# Redesigning a minibinder for YurZ

The target is YurZ, an alkylhydroperoxidase/carboxymuconolactone decarboxylase family protein from Bacilli.

Target sequence: MSISKKEQVNHNQLFLNGKSRLKEIDPELSALFDHFVFDEVLQYTQLTIKQRMKVTLATLITMQCVNEFKIMLNAAFDIGVTPIEAKEIVYQTVRYVGLRKVFDFSQVTNDVLIKRGI

Starting binder: HLSEEEFDKYEGRLEQILADLMEEYEELEEEEDGDEEELQEVAEFIMMVTEFSIALKVMRANQ

Predicted complex (target, then binder):
Amino acid sequence: MSISKKEQVNHNQLFLNGKSRLKEIDPELSALFDHFVFDEVLQYTQLTIKQRMKVTLATLITMQCVNEFKIMLNAAFDIGVTPIEAKEIVYQTVRYVGLRKVFDFSQVTNDVLIKRGI
Amino acid sequence: HLSEEEFDKYEGRLEQILADLMEEYEELEEEEDGDEEELQEVAEFIMMVTEFSIALKVMRANQ
Repeated sequence: MSISKKEQVNHNQLFLNGKSRLKEIDPELSALFDHFVFDEVLQYTQLTIKQRMKVTLATLITMQCVNEFKIMLNAAFDIGVTPIEAKEIVYQTVRYVGLRKVFDFSQVTNDVLIKRGI
Repeated sequence: HLSEEEFDKYEGRLEQILADLMEEYEELEEEEDGDEEELQEVAEFIMMVTEFSIALKVMRANQ
């Protein structure tokens, strides 16, 4: 088991704090969040923040959301996802969605890396 | 069922919240005696907002 009991308890508390913070910032968004019932998935994850970000990036490729991928890729680098990891995520989706559908995501990834100097 | 205008509105609000949180994270990270618990709290909130933003984009694509 790679995650300690202390880390899991800390994550649950941090998730509940985030829900309260969202409600304070924007009650309308908070109500929408509750409507989608994300609590059980997000509160009890065993994945680290980086691992969740990597799943998210792959999901955006699958859904063909290239502009959203660019935004989230920049966020991922800020949190500590590496250039090697980002490139591998893009390459790993080819067998599911096909090379043509990955092409724009590969280009955006290169453009973001160049712009950030990494 | 949300309209395209409602999706634009909610996605835009989440993008602004995320941008503000990224700035907060960077400020906390620069503190020499920074509170690791506070930094972790902001990081987890960033992830929650990001996952919410993606859920909205998925719903938009499937609607």

All structures and outcomes here are computed predictions, untested by experiment.

## 1. Met47 to Asn

Binder Met47 rests against target Arg52 and Met53. With Asn here, is predicted binding tightened or loosened?

Seemingly neither, so Met stays. Asn47 hydrogen-bonds to target Thr56 and touches Met72, perhaps offsetting the lost packing.

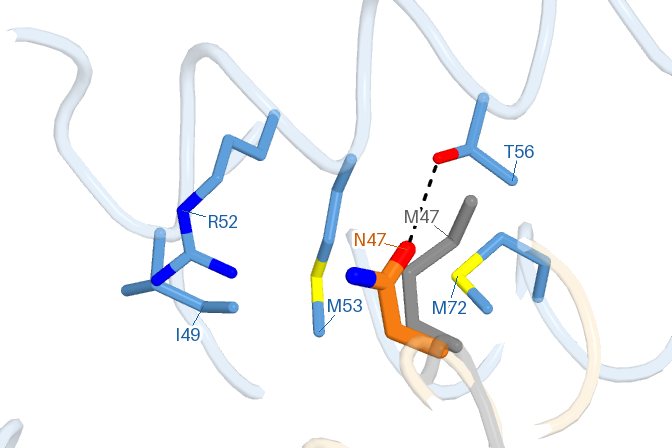
Met47 to Asn, overlaid near target Arg52, Met53, Thr56 and Met72, with the old side chain gray, the new orange and target residues blue. Each close-up shows one of several predicted models, with close polar atoms joined by dashes; the text goes by what most predictions agree on, which may be fewer bonds.

## 2. Phe45 to Thr, Ala55 to Trp

Binder Phe45 covers target Gly18, Arg21, Leu22 and Ile25, while Ala55 has no steady partner. Can they become Thr and Trp without losing binding?

No, predicted binding drops, and neither is kept. The variant cannot be placed reliably on the target; losing the Phe ring or adding Trp's bulk could be responsible.

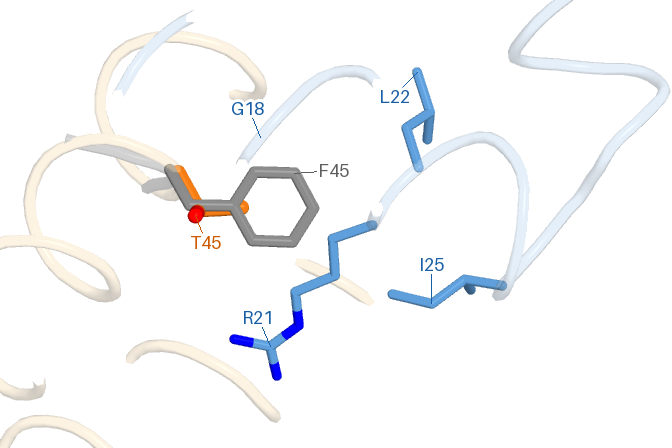
Phe45 to Thr, overlaid on the earlier pose near target Gly18, Arg21, Leu22 and Ile25.

## 3. Leu14 to Arg, Glu41 to Ile

Binder Leu14 touches target Leu29, and binder Glu41 touches target Leu14. Is replacing them with Arg and Ile good or bad for binding?

Very bad, the prediction says, so both are discarded. No dependable pose emerges, though charged Arg would plausibly suit a hydrophobic contact poorly.

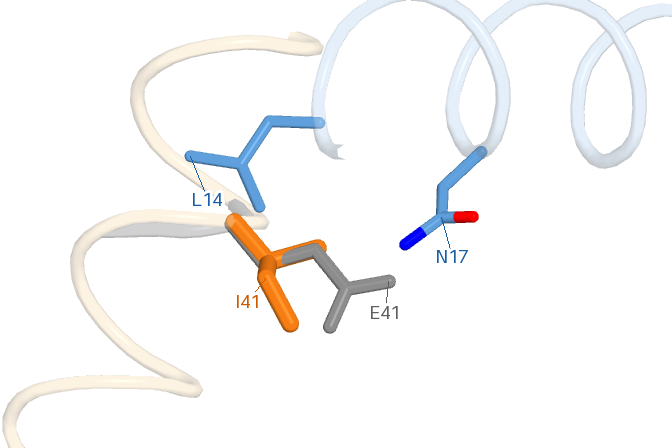
Glu41 to Ile, overlaid on the earlier pose near target Leu14 and Asn17.

## 4. Glu41 to Tyr, Ile54 to Thr

Binder Glu41 meets target Leu14, and binder Ile54 meets target Thr56 and Leu60. What is expected from Tyr41 with Thr54?

Binding is likely impaired, so the starting design stands. The new contacts are uncertain, but smaller, polar Thr may cover target Leu60 less well.

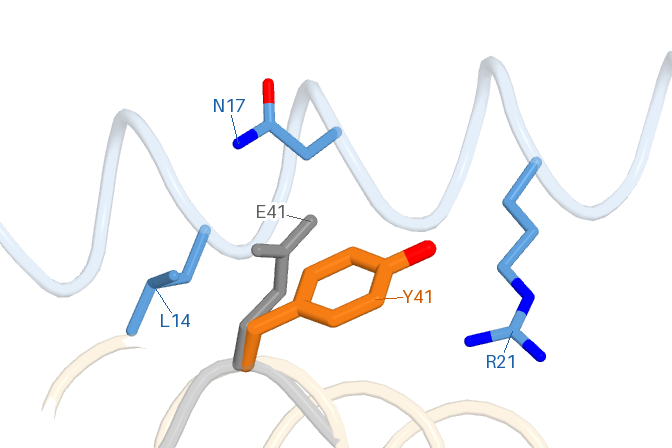
Glu41 to Tyr, overlaid on the earlier pose near target Leu14, Asn17 and Arg21.

## 5. Met47 to Leu, Met59 to Glu

Binder Met47 contacts target Arg52 and Met53, and binder Met59 contacts target Phe36. Do Leu47 and Glu59 reduce the binder's hold?

No, the predicted hold becomes firmer, and both carry forward. Leu47 keeps its partners and adds target Thr56 and Met72, while Glu59 still touches Phe36, now joined by binder Leu2. Branched Leu may fill its site better, though neither replacement is tested alone.

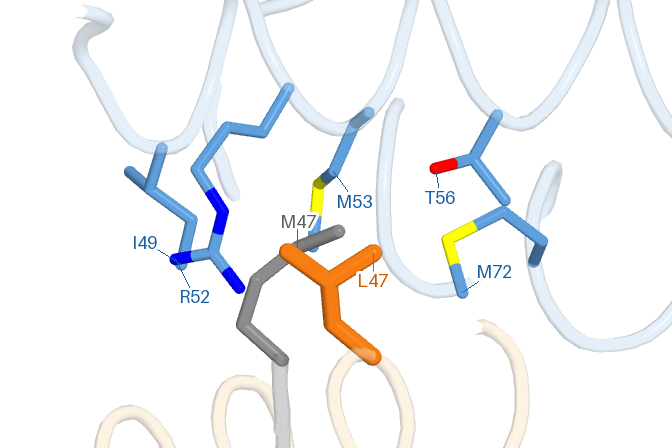
Met47 to Leu among target Arg52, Met53, Thr56 and Met72.

## 6. Tyr25 to Leu, Thr50 to Val

Tyr25, on the binder's first helix, touches target Ala75 and hydrogen-bonds to Asp78. Thr50, on its second, meets target Leu60 and Met72. With Leu25 and Val50, is predicted binding tightened or loosened?

Greatly tightened, making this the best design so far. Leu25 lies against target Asn74 and Ala75, Val50 keeps Thr's partners, and binder Glu26 gains a salt bridge to target Lys115. Val swaps a hydroxyl for a methyl, which probably suits its nonpolar neighbors, but the gain belongs to the pair.

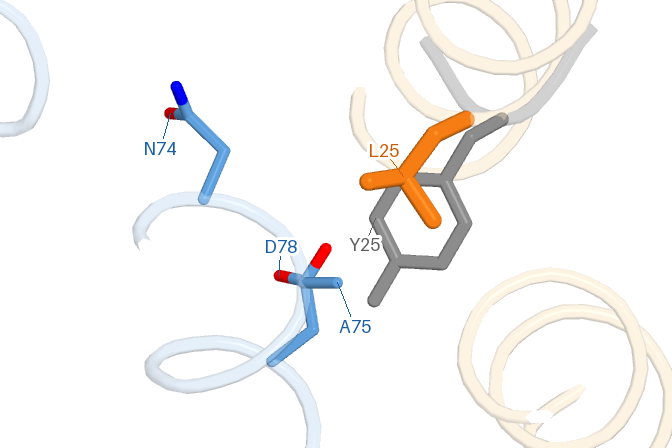
Tyr25 to Leu beside target Asn74, Ala75 and Asp78.

## 7. Val42 to Gly, Glu51 to Ala

Binder Val42 grazes target Arg21, and binder Glu51 forms a salt bridge with target Arg52. Can Gly42 and Ala51 go in without losing binding?

No, predicted binding falls sharply, and both are dropped. The binder shifts, with Gly42 just brushing target Phe15 and Ala51 just brushing target Val37. The missing salt bridge may matter, as may glycine's tendency to destabilize helices.

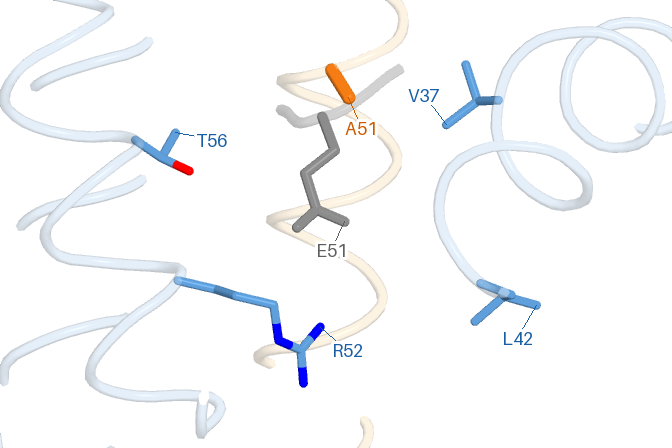
Glu51 to Ala near target Val37 and Arg52.

## 8. Glu29 to Ala

Binder Glu29 pairs with target Arg116 but also presses against the target's like-charged Asp78. Is Ala here good or bad for binding?

Bad, by prediction, so Glu stays. Ala29 hardly reaches Asp78, and the salt bridges to target Arg116 and Lys115 disappear. These losses apparently outweigh any relief from repulsion.

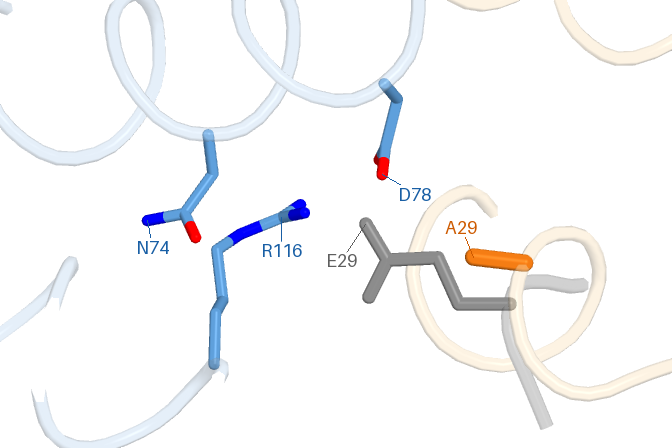
Glu29 to Ala near target Asp78 and Arg116.

## 9. Ile54 to Leu

Binder Ile54 now sits against target Thr59, Leu60 and Met63. How is Leu expected to bind relative to the best design so far?

Comparably, and Ile remains. Leu54 touches the same residues, suggesting that this patch accepts either hydrophobic shape.

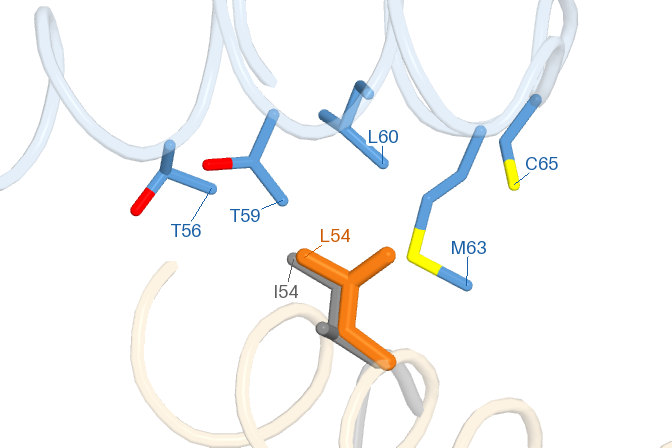
Ile54 to Leu beside target Thr59, Leu60 and Met63.

## 10. Arg13 to Asn

Binder Arg13 forms salt bridges with target Asp26 and Glu28 and touches Leu29. Does Asn reduce the hold?

No, the predicted hold is about the same, and Arg is retained. Asn13 only skims Asp26 and Leu29, so these bridges may add little, perhaps because water competes for the charges.

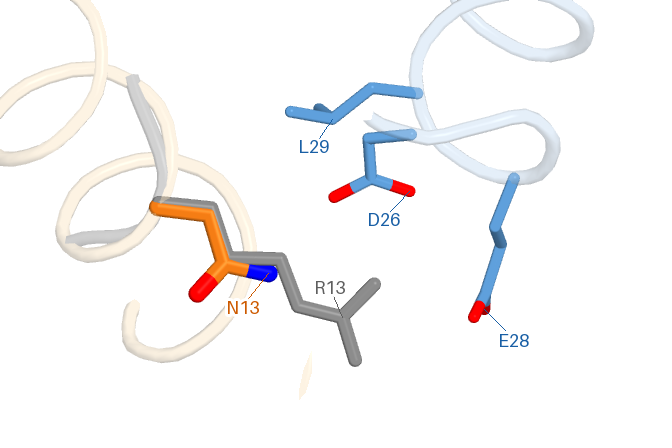
Arg13 to Asn near target Asp26, Glu28 and Leu29.

## 11. Phe45 to Val, Phe52 to Ser

Binder Phe45 covers target Gly18, Arg21, Leu22 and Ile25; binder Phe52 nestles among target Leu22, Leu29, Leu32, Phe33 and Val37. With Val45 and Ser52, is predicted binding tightened or loosened?

Loosened, by the look of it, so both rings stay. Val45 retains only Gly18 and Arg21, and Ser52 only Phe33. The smaller side chains probably leave this hydrophobic surface underfilled.

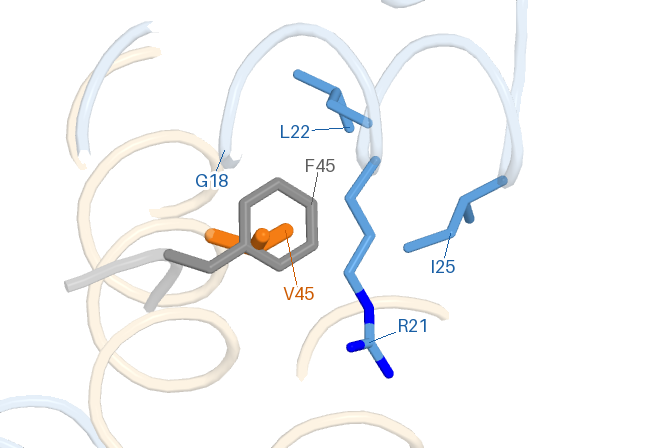
Phe45 to Val near target Gly18, Arg21, Leu22 and Ile25.

## 12. Glu15 to Asp, Leu25 to His

Binder Glu15 scarcely reaches target Asn67, while binder Leu25 contacts target Asn74 and Ala75. Can Asp15 and His25 be introduced without losing binding?

No, binding is expected to drop, and neither is adopted. His25 hydrogen-bonds to target Asp78 but leaves Ala75, and Asp15 lies near target Glu68. Charge repulsion or lost packing could explain the decline.

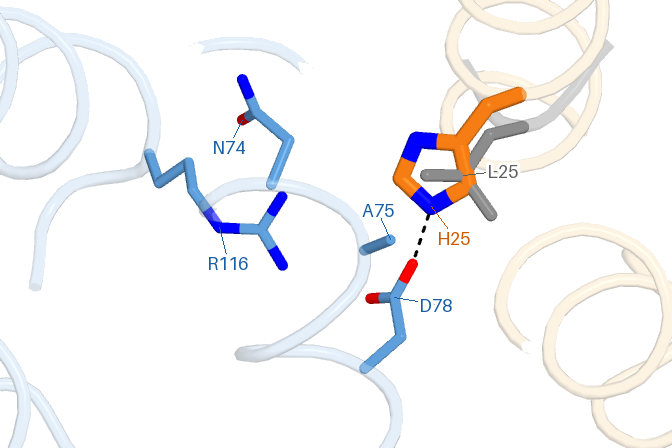
Leu25 to His beside target Asn74, Ala75 and Asp78.

## 13. Val42 to Trp, Phe45 to Trp

Binder Val42 lightly touches target Arg21, part of the patch under binder Phe45. Is Trp at both positions good or bad for binding?

Very bad, as modelled, so both are set aside. Trp42 leans on Arg21 and Trp45 keeps Phe's partners, but binder Leu39, Gln40 and Ala43 lose their contacts at target Asp78 and Ile79. The added bulk may pry that stretch of helix away.

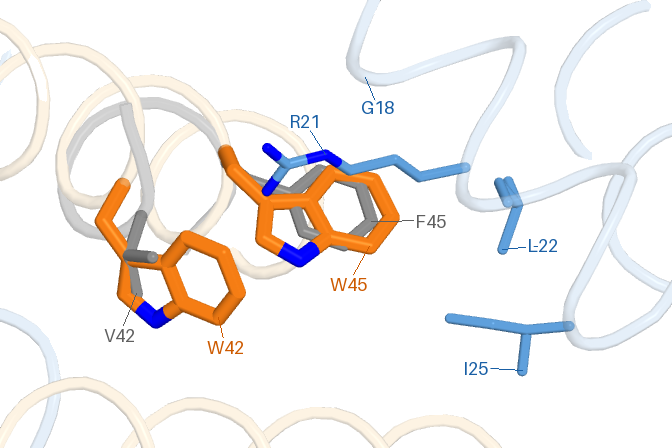
Val42 to Trp and Phe45 to Trp near target Gly18, Arg21, Leu22 and Ile25.

## 14. Glu29 to His

Binder Glu29 still bridges to target Arg116 while abutting the target's acidic Asp78. What is expected from His here?

Binding is likely improved, and His carries forward. His29 both touches and hydrogen-bonds to Asp78. Like Ala, it removes the negative charge, but it also preserves close contact, which may explain the difference.

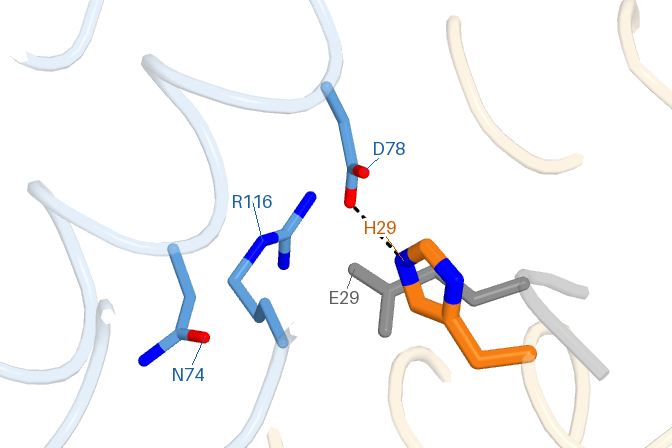
Glu29 to His near target Asp78 and Arg116.

## 15. Leu14 to Ile, Gln40 to Arg

Binder Leu14 meets target Leu29, and binder Gln40 meets target Ile79. Do Ile14 and Arg40 reduce the hold?

No, the computed hold is essentially unaffected, and neither is kept. Both contacts persist, presumably because the new side chains offer similar nonpolar surface.

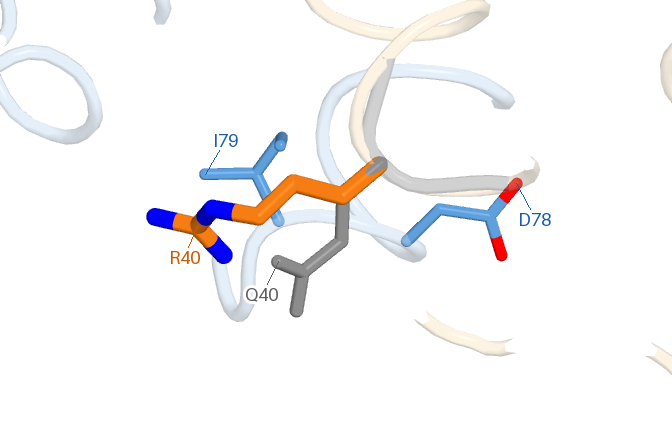
Gln40 to Arg beside target Asp78 and Ile79.

## 16. Leu39 to Ile, Val42 to Thr

Binder Leu39 rests on target Asp78, and binder Val42 grazes target Arg21. With Ile39 and Thr42, is predicted binding tightened or loosened?

Seemingly neither, so the best design so far stands. Both contacts are unchanged, as might be expected from replacements of similar size.

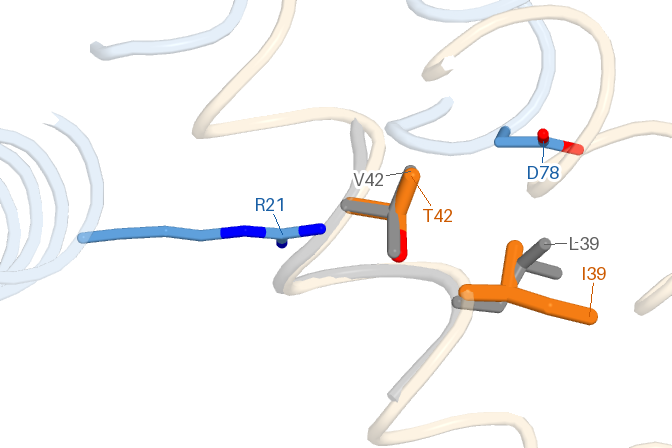
Leu39 to Ile and Val42 to Thr near target Asp78 and Arg21.

## What YurZ wants from a binder

The best design overall carries Leu25, His29, Leu47, Val50 and Glu59, and is predicted to bind far better than the start, with a confidently modelled interface.

Final binder: HLSEEEFDKYEGRLEQILADLMEELEELHEEEDGDEEELQEVAEFILMVVEFSIALKVERANQ

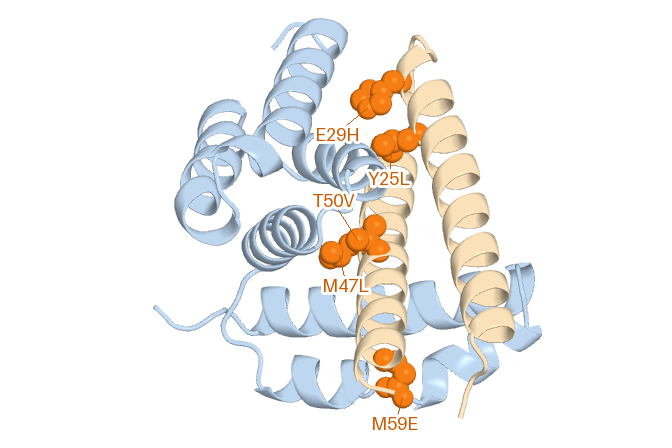
The final complex, with the target pale blue, the binder pale orange and changed side chains as orange spheres.

The predictions favor a hydrophobic face on the binder's second helix. Phe45 and Phe52 cover the target surface around Leu22, Leu47 and Val50 meet target Met72, and Ile or Leu at 54 meets target Leu60. On the first helix, they favor Leu at 25, Leu or Ile at 14, and His at 29 as a hydrogen-bond partner for target Asp78. The salt bridge from binder Glu51 to target Arg52 looks worth keeping, whereas those from binder Arg13 seem dispensable.

The predictions disfavor Ala at binder position 29. Less certainly, because the replacements come in pairs, they also argue against shrinking Phe45 and Phe52, crowding 42 and 45 with Trp, and placing Gly at 42 or Arg at 14.